The target is a HEPN domain-containing protein from Bacteroidales, and the chain shown may be only one domain of it. HEPN domains are compact helical folds found in many prokaryotic proteins, several of them RNA-cutting toxins. The binder is a 65-residue minibinder. The effects described here, like the structures behind them, are computed predictions that no experiment has checked.

Target sequence: MKYKSEENFKAANLLITNNMYAASIHCSYYSCFQLSKYLLKALYDIDYATQESESSGKDSHYYVINEISNKIDPISHIAYIDYNSFIAKLKKLRKKADYSVEAILEEEAVKAYQWADKVMTILNTKH
Starting binder sequence: MSRIERRIERLEERRSPEEQRLFRAVAERYAAGDSRDVVRFAFNYAAEHDIDDDVIDELEELLRA

A model of the two together, with the target as the first chain:
Amino acid sequence: MKYKSEENFKAANLLITNNMYAASIHCSYYSCFQLSKYLLKALYDIDYATQESESSGKDSHYYVINEISNKIDPISHIAYIDYNSFIAKLKKLRKKADYSVEAILEEEAVKAYQWADKVMTILNTKH
Amino acid sequence: MSRIERRIERLEERRSPEEQRLFRAVAERYAAGDSRDVVRFAFNYAAEHDIDDDVIDELEELLRA
């Protein structure tokens, strides 16, 4: 999961330079989501099968985001607020990029990448 | 009423009905003293209901204080 996250983060930037803005936003969001899943497994012993089971019949992203948020809060309450703010904006923009008929602007893809960079920094901070 | 609750009420007055519901729910949870639940509730609600990014940024600034 960690290497998939890193690959998506690099791909997001490359896709912007190639004018593939919707795909870039998708990669920006999933880089963050995949790193969140990896950390729950690697640092907190919540394996991927458990993460899937806890998300059955629900938005599978909610469980992962909620659980990693709860791990960030004791470390830094500011980082907890920032993680939740940036991930909310990314999740909104990914839904637009994946499902809306509206064209995706370069500005939106750049913002998503910048938000993802901040999330990745928070998640890679000492746990 | 706390300073943060008064600030939330002023923000609520200038927003759409959906944003008003968000700010009212934030204020109610904050008055109950459950600030951690407020963060998760507010940002999850904002993502689910396509709340404008400027409102999300204002919530971030408010909650970081």
């Amino acid at each position: 999961m960690k290497y998939k996250s890193e690959e998506n983060f690099k791909a997001a930037n490359l896709l912007i330079t190639n004018n593939m803005y919707a795909a870039s936003i998708h990669c920006s969001y999933y880089s963050c989501f995949q790193l969140s899943k990896y950390l729950l497994k690697a640092l907190y012993d919540i394996d991927y099968a458990t993460q899937e089971s806890e998300s059955s019949g629900k938005d599978s992203h909610y469980y992962v985001i909620n659980e990693i948020s709860n791990k960030i809060d004791p470390i830094s309450h500011i980082a907890y607020i920032d993680y939740n703010s940036f991930i909310a904006k990314l999740k909104k923009l990914r839904k637009k990029a994946d499902y809306s008929v509206e064209a995706i602007l370069e500005e939106e893809a750049v913002k998503a990448y910048q938000w993802a960079d901040k999330v990745m920094t928070i998640l890679n901070t000492k746990h | 009423m706390s300073r943060i609750e008064r600030r939330i009420e002023r923000l609520e007055e200038r927003r759409s009905p959906e944003e008003q519901r968000l700010f009212r729910a934030v204020a109610e949870r904050y008055a109950a003293g459950d600030s951690r639940d407020v963060v998760r509730f507010a940002f999850n609600y904002a993502a689910e209901h396509d709340i404008d990014d400027d409102v999300i940024d204002e919530l971030e600034e408010l909650l970081r204080a």

The site lies almost wholly on target helices, with Asp59 contributed by a loop. It is a mixed surface. Tyr62, Tyr80, Ile78 and Ile81 offer aromatic and greasy patches, Asn66, Asn70 and Ser85 offer polar groups, Asp59, Asp73 and Asp82 carry negative charge, and Lys89, Lys91, Lys92 and Lys95 form a strongly basic stretch.

The starting binder met this surface mainly with helices 3 and 4. In the model, its Arg36 paired with target Asp73, its Arg40 hydrogen-bonded to Asn66, and its Val39 and Phe43 lay against the region from Tyr80 to Ser85. On helix 4, binder Asp53 and Asp57 formed salt bridges with Lys92 and Lys89, while Arg64 did so with Asp82. Two binder glutamates were less comfortably placed: Glu48 sat near target Asp59, and Glu60 near target Asp82. This design was the first parent.

The first trial was the mutation Glu60→Leu, on helix 4. The binder with this change was expected to bind the target far less avidly than the parent, which was retained. Glu60 had lain close to the like-charged Asp82 of the target, but it also hydrogen-bonded to Ser85 and rested against it. The leucine could not be placed with confidence, so its own contacts cannot be read. A likely reason for the loss is that leucine has no polar group to offer Ser85 or Asp82.

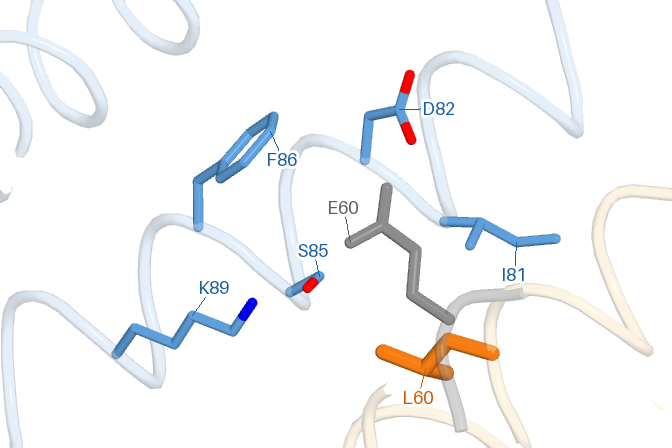
Close-up of Glu60→Leu near target residues Asp82 and Ser85, with the old side chain in gray, the new one in orange and the target's residues in blue. Only one of the repeated predictions is pictured each time, with dashes for its possible hydrogen bonds; the text follows the consensus of the predictions, so the two can differ.

The second trial was Phe43→Ile, on helix 3. The model suggested that this mutation severely hindered recognition of the target, and the parent stayed in place. Phe43 had nestled against target Asn84 and Ser85. Isoleucine is also hydrophobic, but it is smaller and has no aromatic ring, which may be why it was a poor substitute. No reliable placement of the new side chain was obtained.

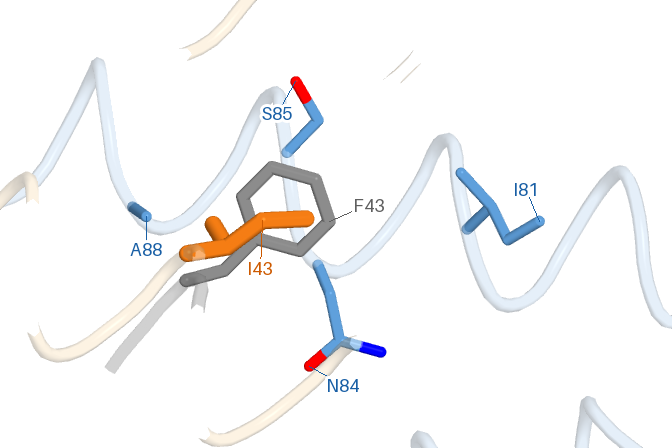
Close-up of Phe43→Ile beside target residues Asn84 and Ser85.

The third trial was Glu18→Ala, on helix 2. The mutation was predicted to leave binding about unchanged, and the parent was kept. Neither side chain had a steady contact with the target, which fits the flat result. The backbone hydrogen bond from binder Arg36 to target Tyr80 was absent from the new model, without any predicted cost.

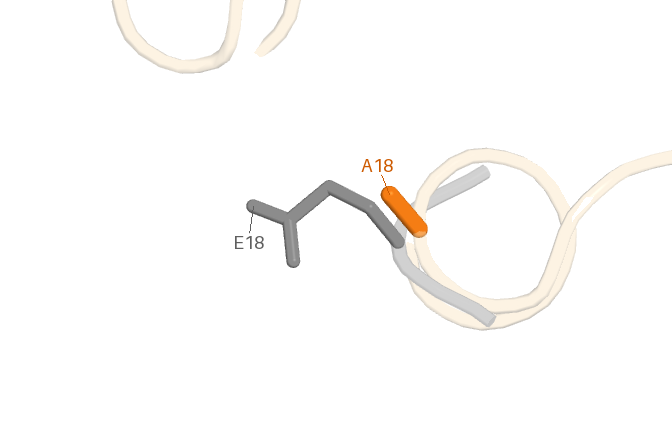
Close-up of Glu18→Ala, with no target residue near enough to be drawn.

The fourth trial was Glu48→Asp, on helix 3. The binder with this mutation was expected to bind less avidly than the parent, which was not replaced. Glu48 had faced target Asp59, a pairing of like charges. Aspartate is shorter but equally negative, so the swap offered no change of charge to ease that repulsion. Why it should be worse than glutamate is not explained by the contacts, since the aspartate had no trustworthy pose.

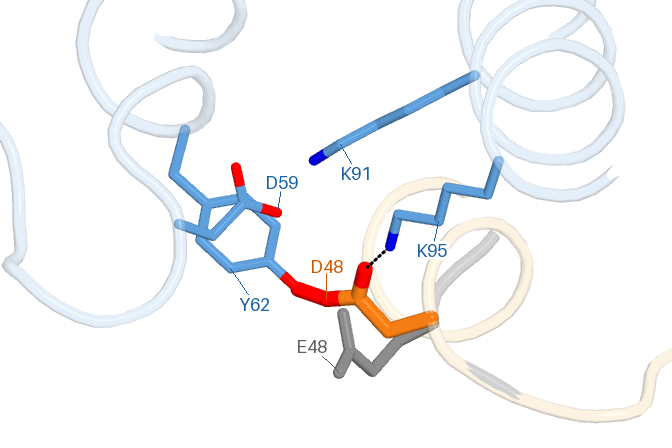
Close-up of Glu48→Asp in the neighborhood of target residues Asp59, Tyr62, Lys91 and Lys95.

The fifth trial returned to helix 4 with Glu60→Tyr. According to the model, this mutation did not appreciably affect recognition of the target, and the parent was retained. The tyrosine touched Ile81, Asp82 and Ser85 and hydrogen-bonded to Asp82, replacing an unfavorable charge pairing with a polar contact. Elsewhere, binder Asp53 no longer rested on Lys89, nor Leu63 on Ile81. Those losses may have offset the local gain.

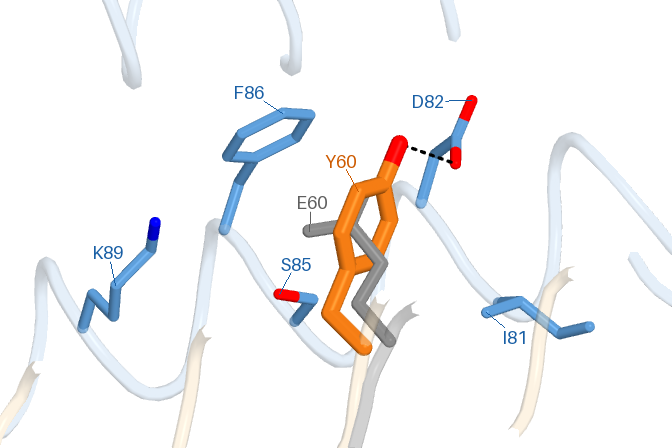
Close-up of Glu60→Tyr with target residues Ile81, Asp82 and Ser85.

The sixth trial was Asp57→Ile, also on helix 4. The mutation was predicted to weaken binding, and the parent remained. Asp57 had formed a salt bridge with target Lys89. Isoleucine carries no charge and cannot replace that bond, which probably accounts for the drop, although the new side chain was not confidently positioned.

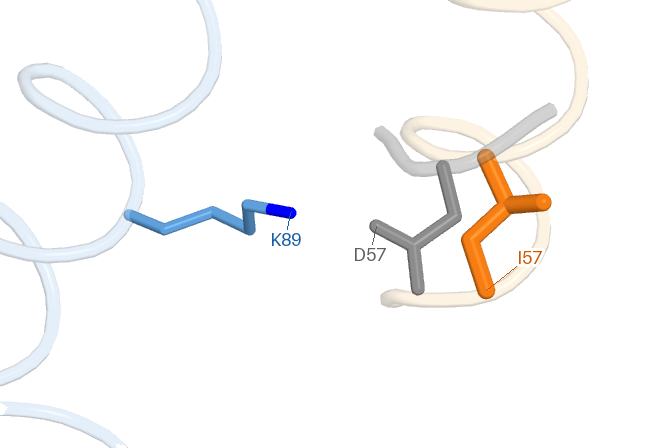
Close-up of Asp57→Ile near target residue Lys89.

The seventh trial was Ala25→Gly, on helix 2. The binder with this mutation was expected to bind more avidly than the parent, and it became the new parent. Residue 25 had no steady contact with the target before or after the change. The differences lay on helix 3: Arg36 now reached Asn70 but lost its backbone hydrogen bond to Tyr80, while Arg40 moved its packing from Tyr80 to Tyr62. This exchange of contacts does not clearly explain the gain.

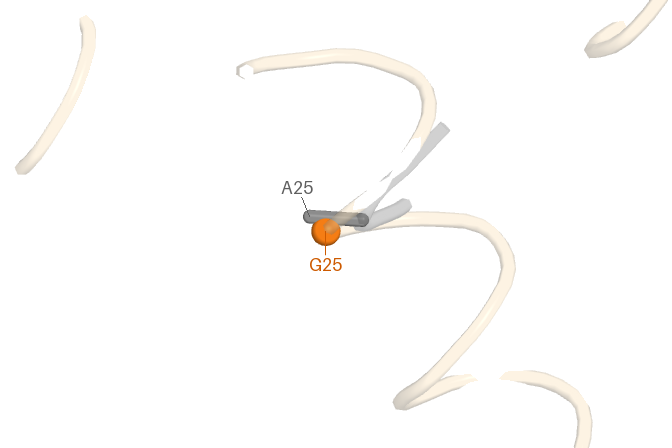
Close-up of Ala25→Gly, a position with no target residue near enough to be drawn.

The eighth trial, in the Gly25 background, was Glu60→Arg. The model suggested that this mutation enhanced recognition of the target, and the arginine was carried forward in a new parent. Where Glu60 had faced Asp82 with matching charge, Arg60 formed a salt bridge with it and also lay against Ser85 and Phe86. The reversal from repulsion to attraction is the probable reason. Arg36 regained its backbone hydrogen bond to Tyr80, while Arg40 lost its contact with Tyr62 and Phe43 its contact with Ala88.

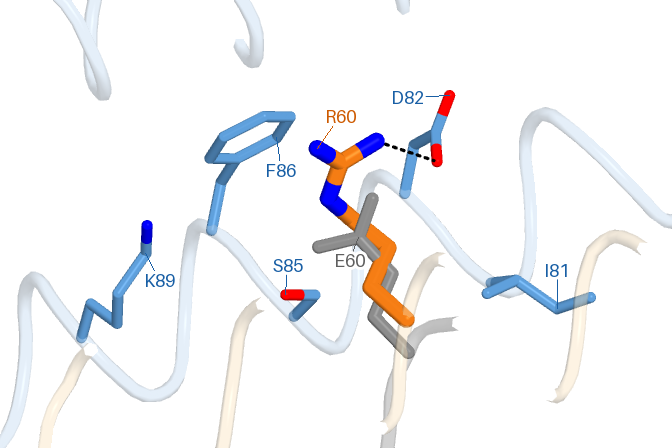
Close-up of Glu60→Arg with target residues Asp82, Ser85 and Phe86.

The ninth trial was Asp52→Val, in the loop before helix 4. The mutation was predicted to leave binding about as it was, and the parent was kept. Asp52 had only grazed target Lys92, and valine had no steady contact at all. The neighboring Asp53 lost its salt bridge with Lys92, while Ile56 came to rest on that same lysine. One contact may have made up for the other.

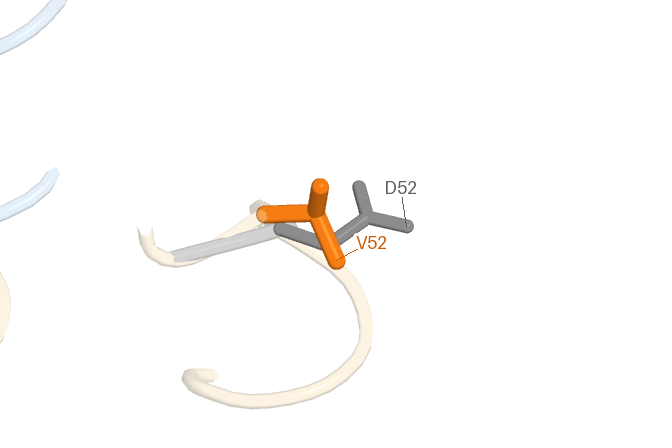
Close-up of Asp52→Val, with no target residue near enough to be drawn.

The tenth trial changed the same residue, this time Asp52→Ser. The binder with this mutation was expected to bind about as avidly as the parent, which again stayed. Serine made no steady contact either. As with valine, the Asp53 salt bridge to Lys92 disappeared and Ile56 gained contact with that lysine. Arg36 also hydrogen-bonded to the backbone of Asn70, and Arg60 to Ser85. Together the two variants suggest that the side chain at position 52 matters little.

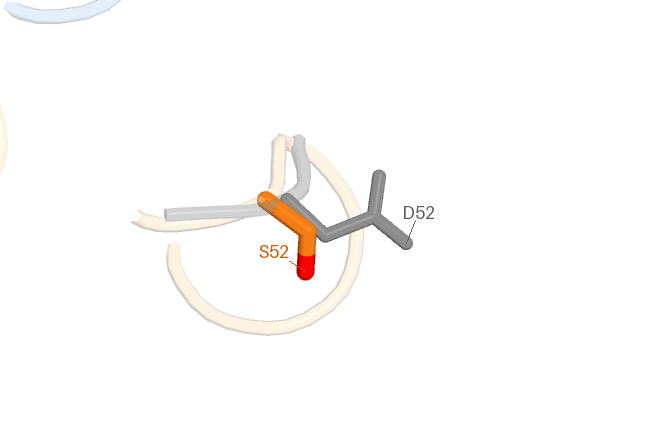
Close-up of Asp52→Ser, with no target residue near enough to be drawn.

The eleventh trial was Ala47→Glu, on helix 3. The model suggested that this mutation enhanced recognition of the target, and it passed into a new parent. Ala47 had rested on Ala88 and Lys91, with its backbone hydrogen-bonded to Lys95. Glu47 kept the packing, extended it to Lys92, and formed salt bridges with Lys91 and Lys95. A longer, polar side chain suits this lysine-rich surface, which probably outweighed the nearness of the negatively charged Asp59.

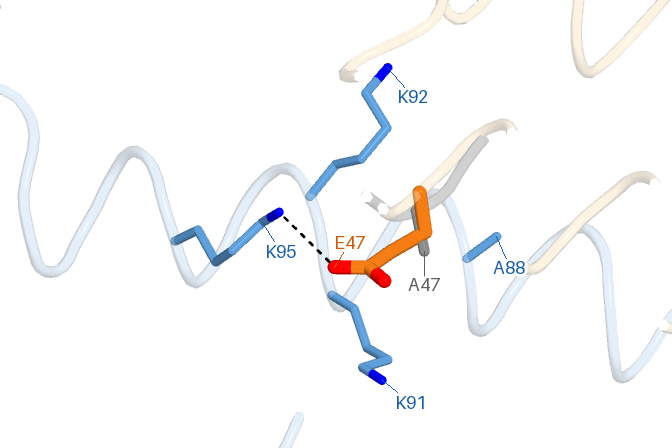
Close-up of Ala47→Glu among target residues Ala88, Lys91, Lys92 and Lys95.

The twelfth trial was Ile4→Thr, on helix 1. The mutation was predicted to leave binding essentially unchanged, and the parent was retained. Position 4 had no steady contact with the target in either form, consistent with the result. The only recorded difference was that Arg40 no longer packed against Asn66.

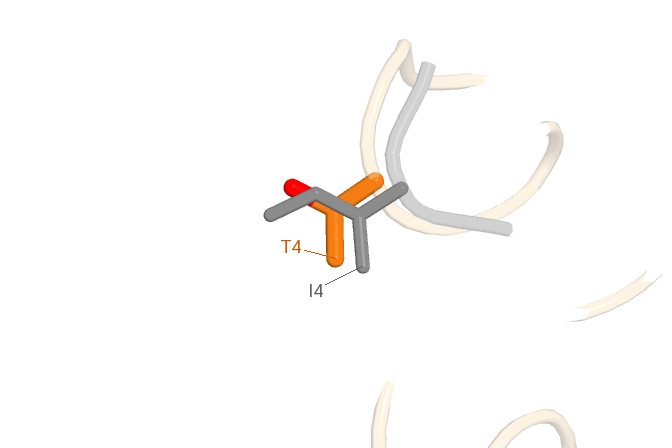
Close-up of Ile4→Thr, with no target residue near enough to be drawn.

The thirteenth trial was Glu47→Gln, which kept most of the side chain's size but removed its charge. The binder with this mutation was expected to bind about as avidly as the parent, which was not replaced. Gln47 lost the salt bridges to Lys91 and Lys95, but it hydrogen-bonded to Lys95 through both side chain and backbone and still lay against Ala88 and Lys91. It also no longer placed a negative charge near Asp59, though Glu48 now came close to that residue. These effects may roughly have cancelled.

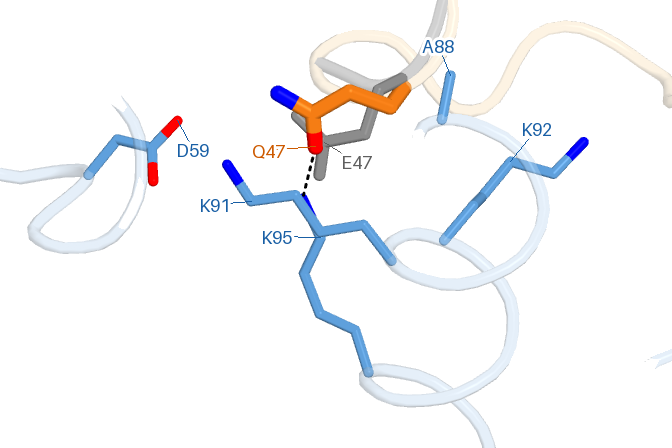
Close-up of Glu47→Gln with target residues Asp59, Ala88, Lys91 and Lys95.

The fourteenth trial was Arg21→Gln, on helix 2. The model suggested that this mutation made little difference to recognition of the target, and the parent stayed. Neither residue held a steady contact with the target, and no contact elsewhere was seen to change. Removing a positive charge this far from the interface would be expected to matter little.

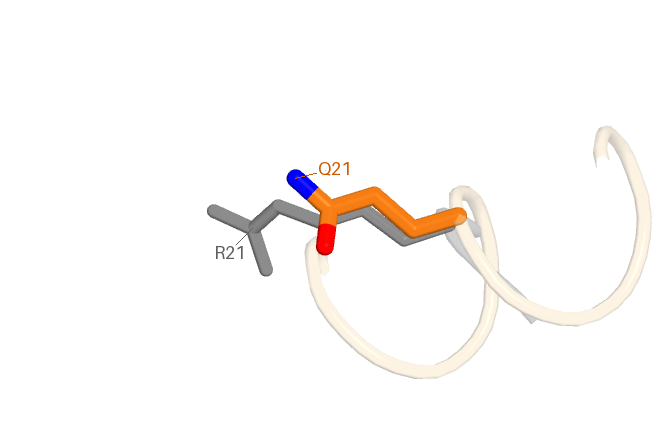
Close-up of Arg21→Gln, with no target residue near enough to be drawn.

The fifteenth trial was Phe23→Leu, also on helix 2. The mutation was predicted to leave binding much the same, and the parent was kept. Position 23 did not steadily touch the target in either form. One hydrophobic side chain had replaced another, and the interface contacts showed no change.

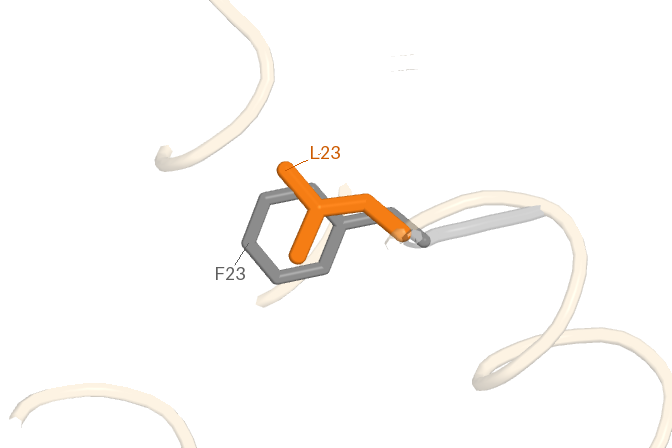
Close-up of Phe23→Leu, with no target residue near enough to be drawn.

The sixteenth trial was Arg40→Met, on helix 3. The binder with this mutation was expected to bind less avidly than the parent, which was retained. Arg40 had hydrogen-bonded to target Asn66 and Asn70. Met40 still lay against Asn66 and added contact with Tyr80, but it could not make those hydrogen bonds. Their loss is the likely reason that the extra packing was not enough.

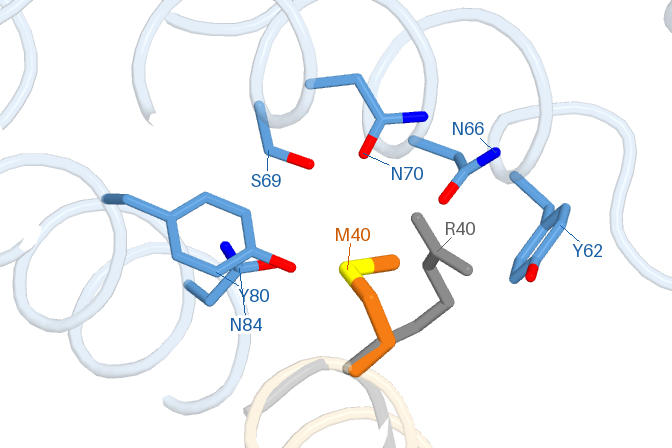
Close-up of Arg40→Met near target residues Asn66, Asn70 and Tyr80.

The seventeenth trial was Ser35→Arg, near the start of helix 3. The model suggested that this mutation did not appreciably affect recognition of the target, and the parent remained. Ser35 had only brushed against His77, whereas the larger arginine packed against it. The added contact brought no salt bridge or hydrogen bond, which may be why it counted for little.

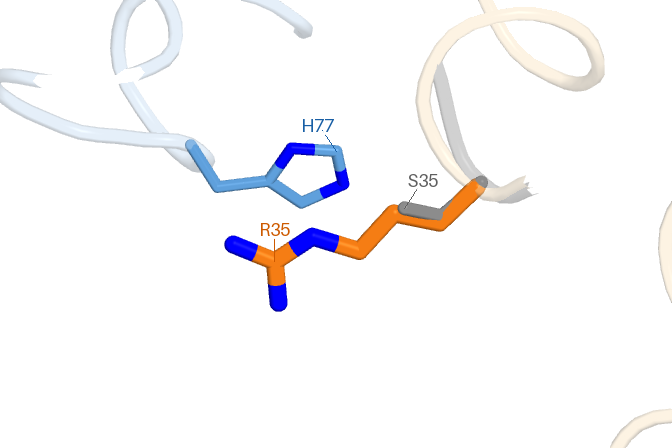
Close-up of Ser35→Arg beside target residue His77.

The eighteenth trial was Phe43→Lys, on helix 3. The mutation was predicted to weaken binding severely, and the parent was kept. Phe43 had again been resting on Asn84 and Ser85. Lysine replaces the aromatic ring with a flexible, charged chain, a likely reason for the loss. Its position was not predicted reliably, so no new contacts can be assigned.

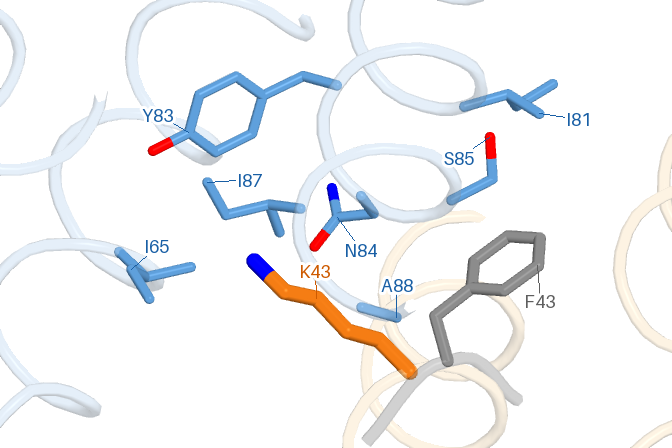
Close-up of Phe43→Lys, laid onto the earlier design's pose, with target residues Asn84, Ser85 and Ala88 among those drawn.

The nineteenth trial was Arg64→Asn, near the end of helix 4. The binder with this mutation was expected to bind less avidly than the parent, which was not replaced. Arg64 had formed a salt bridge with target Asp82 while lying against Ile78 and Ile81. Asn64 hydrogen-bonded to Asp82 and kept contact with Ile81, but lost Ile78. The shorter, uncharged side chain probably could not match both roles of the arginine.

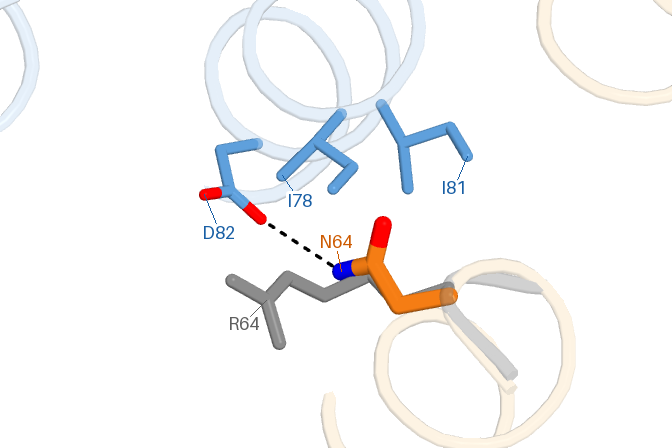
Close-up of Arg64→Asn with target residues Ile78, Ile81 and Asp82.

The best design overall was therefore the parent formed in the eleventh trial, which differs from the start by Ala25→Gly, Glu60→Arg and Ala47→Glu. It was predicted to bind far better than the starting binder, through a confidently modelled interface.

Final binder sequence: MSRIERRIERLEERRSPEEQRLFRGVAERYAAGDSRDVVRFAFNYAEEHDIDDDVIDELRELLRA

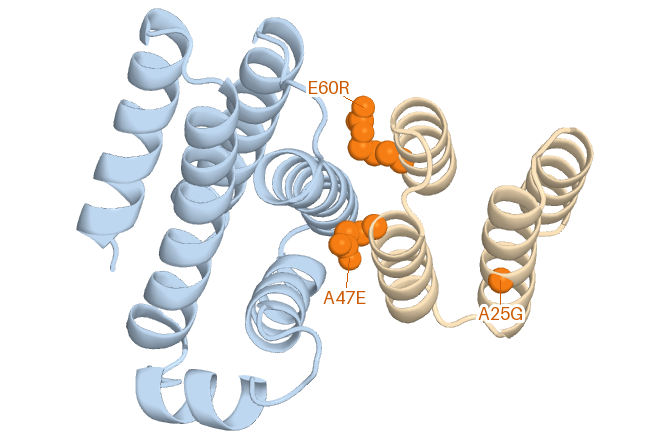
The whole final complex, with the target in pale blue, the binder in pale orange and the side chains that differ from the start as orange spheres.

For this target, the predictions favor a binder that matches charge on helices 3 and 4 around a small aromatic contact. Position 43 appears to need phenylalanine, since both isoleucine and lysine were predicted to be much worse. Position 40 favors arginine, which can hydrogen-bond to Asn66 and Asn70, over methionine, which can only pack.

Near Asp82, positive charge is favored. Arginine was the best residue tried at position 60, glutamate and tyrosine were about equal in the earlier background, and leucine was much worse. At position 64, arginine was preferred to asparagine. Facing the lysines, Asp57 should keep its negative charge rather than become isoleucine, and position 47 favors a long polar side chain, with glutamate and glutamine predicted to be about equal.

Some lessons are less certain. Glycine at position 25 was favored for reasons the contacts do not show, and aspartate at position 48 was disfavored without a clear cause. Arg36, Val39 and Asp53 also touch the target in the final model, but no substitution tested them directly. Changes at positions 4, 18, 21, 23, 35 and 52 made little predicted difference. What the predictions advise against is placing a greasy side chain where a polar or charged partner waits, setting negative charge against Asp82, and giving up the aromatic ring at position 43.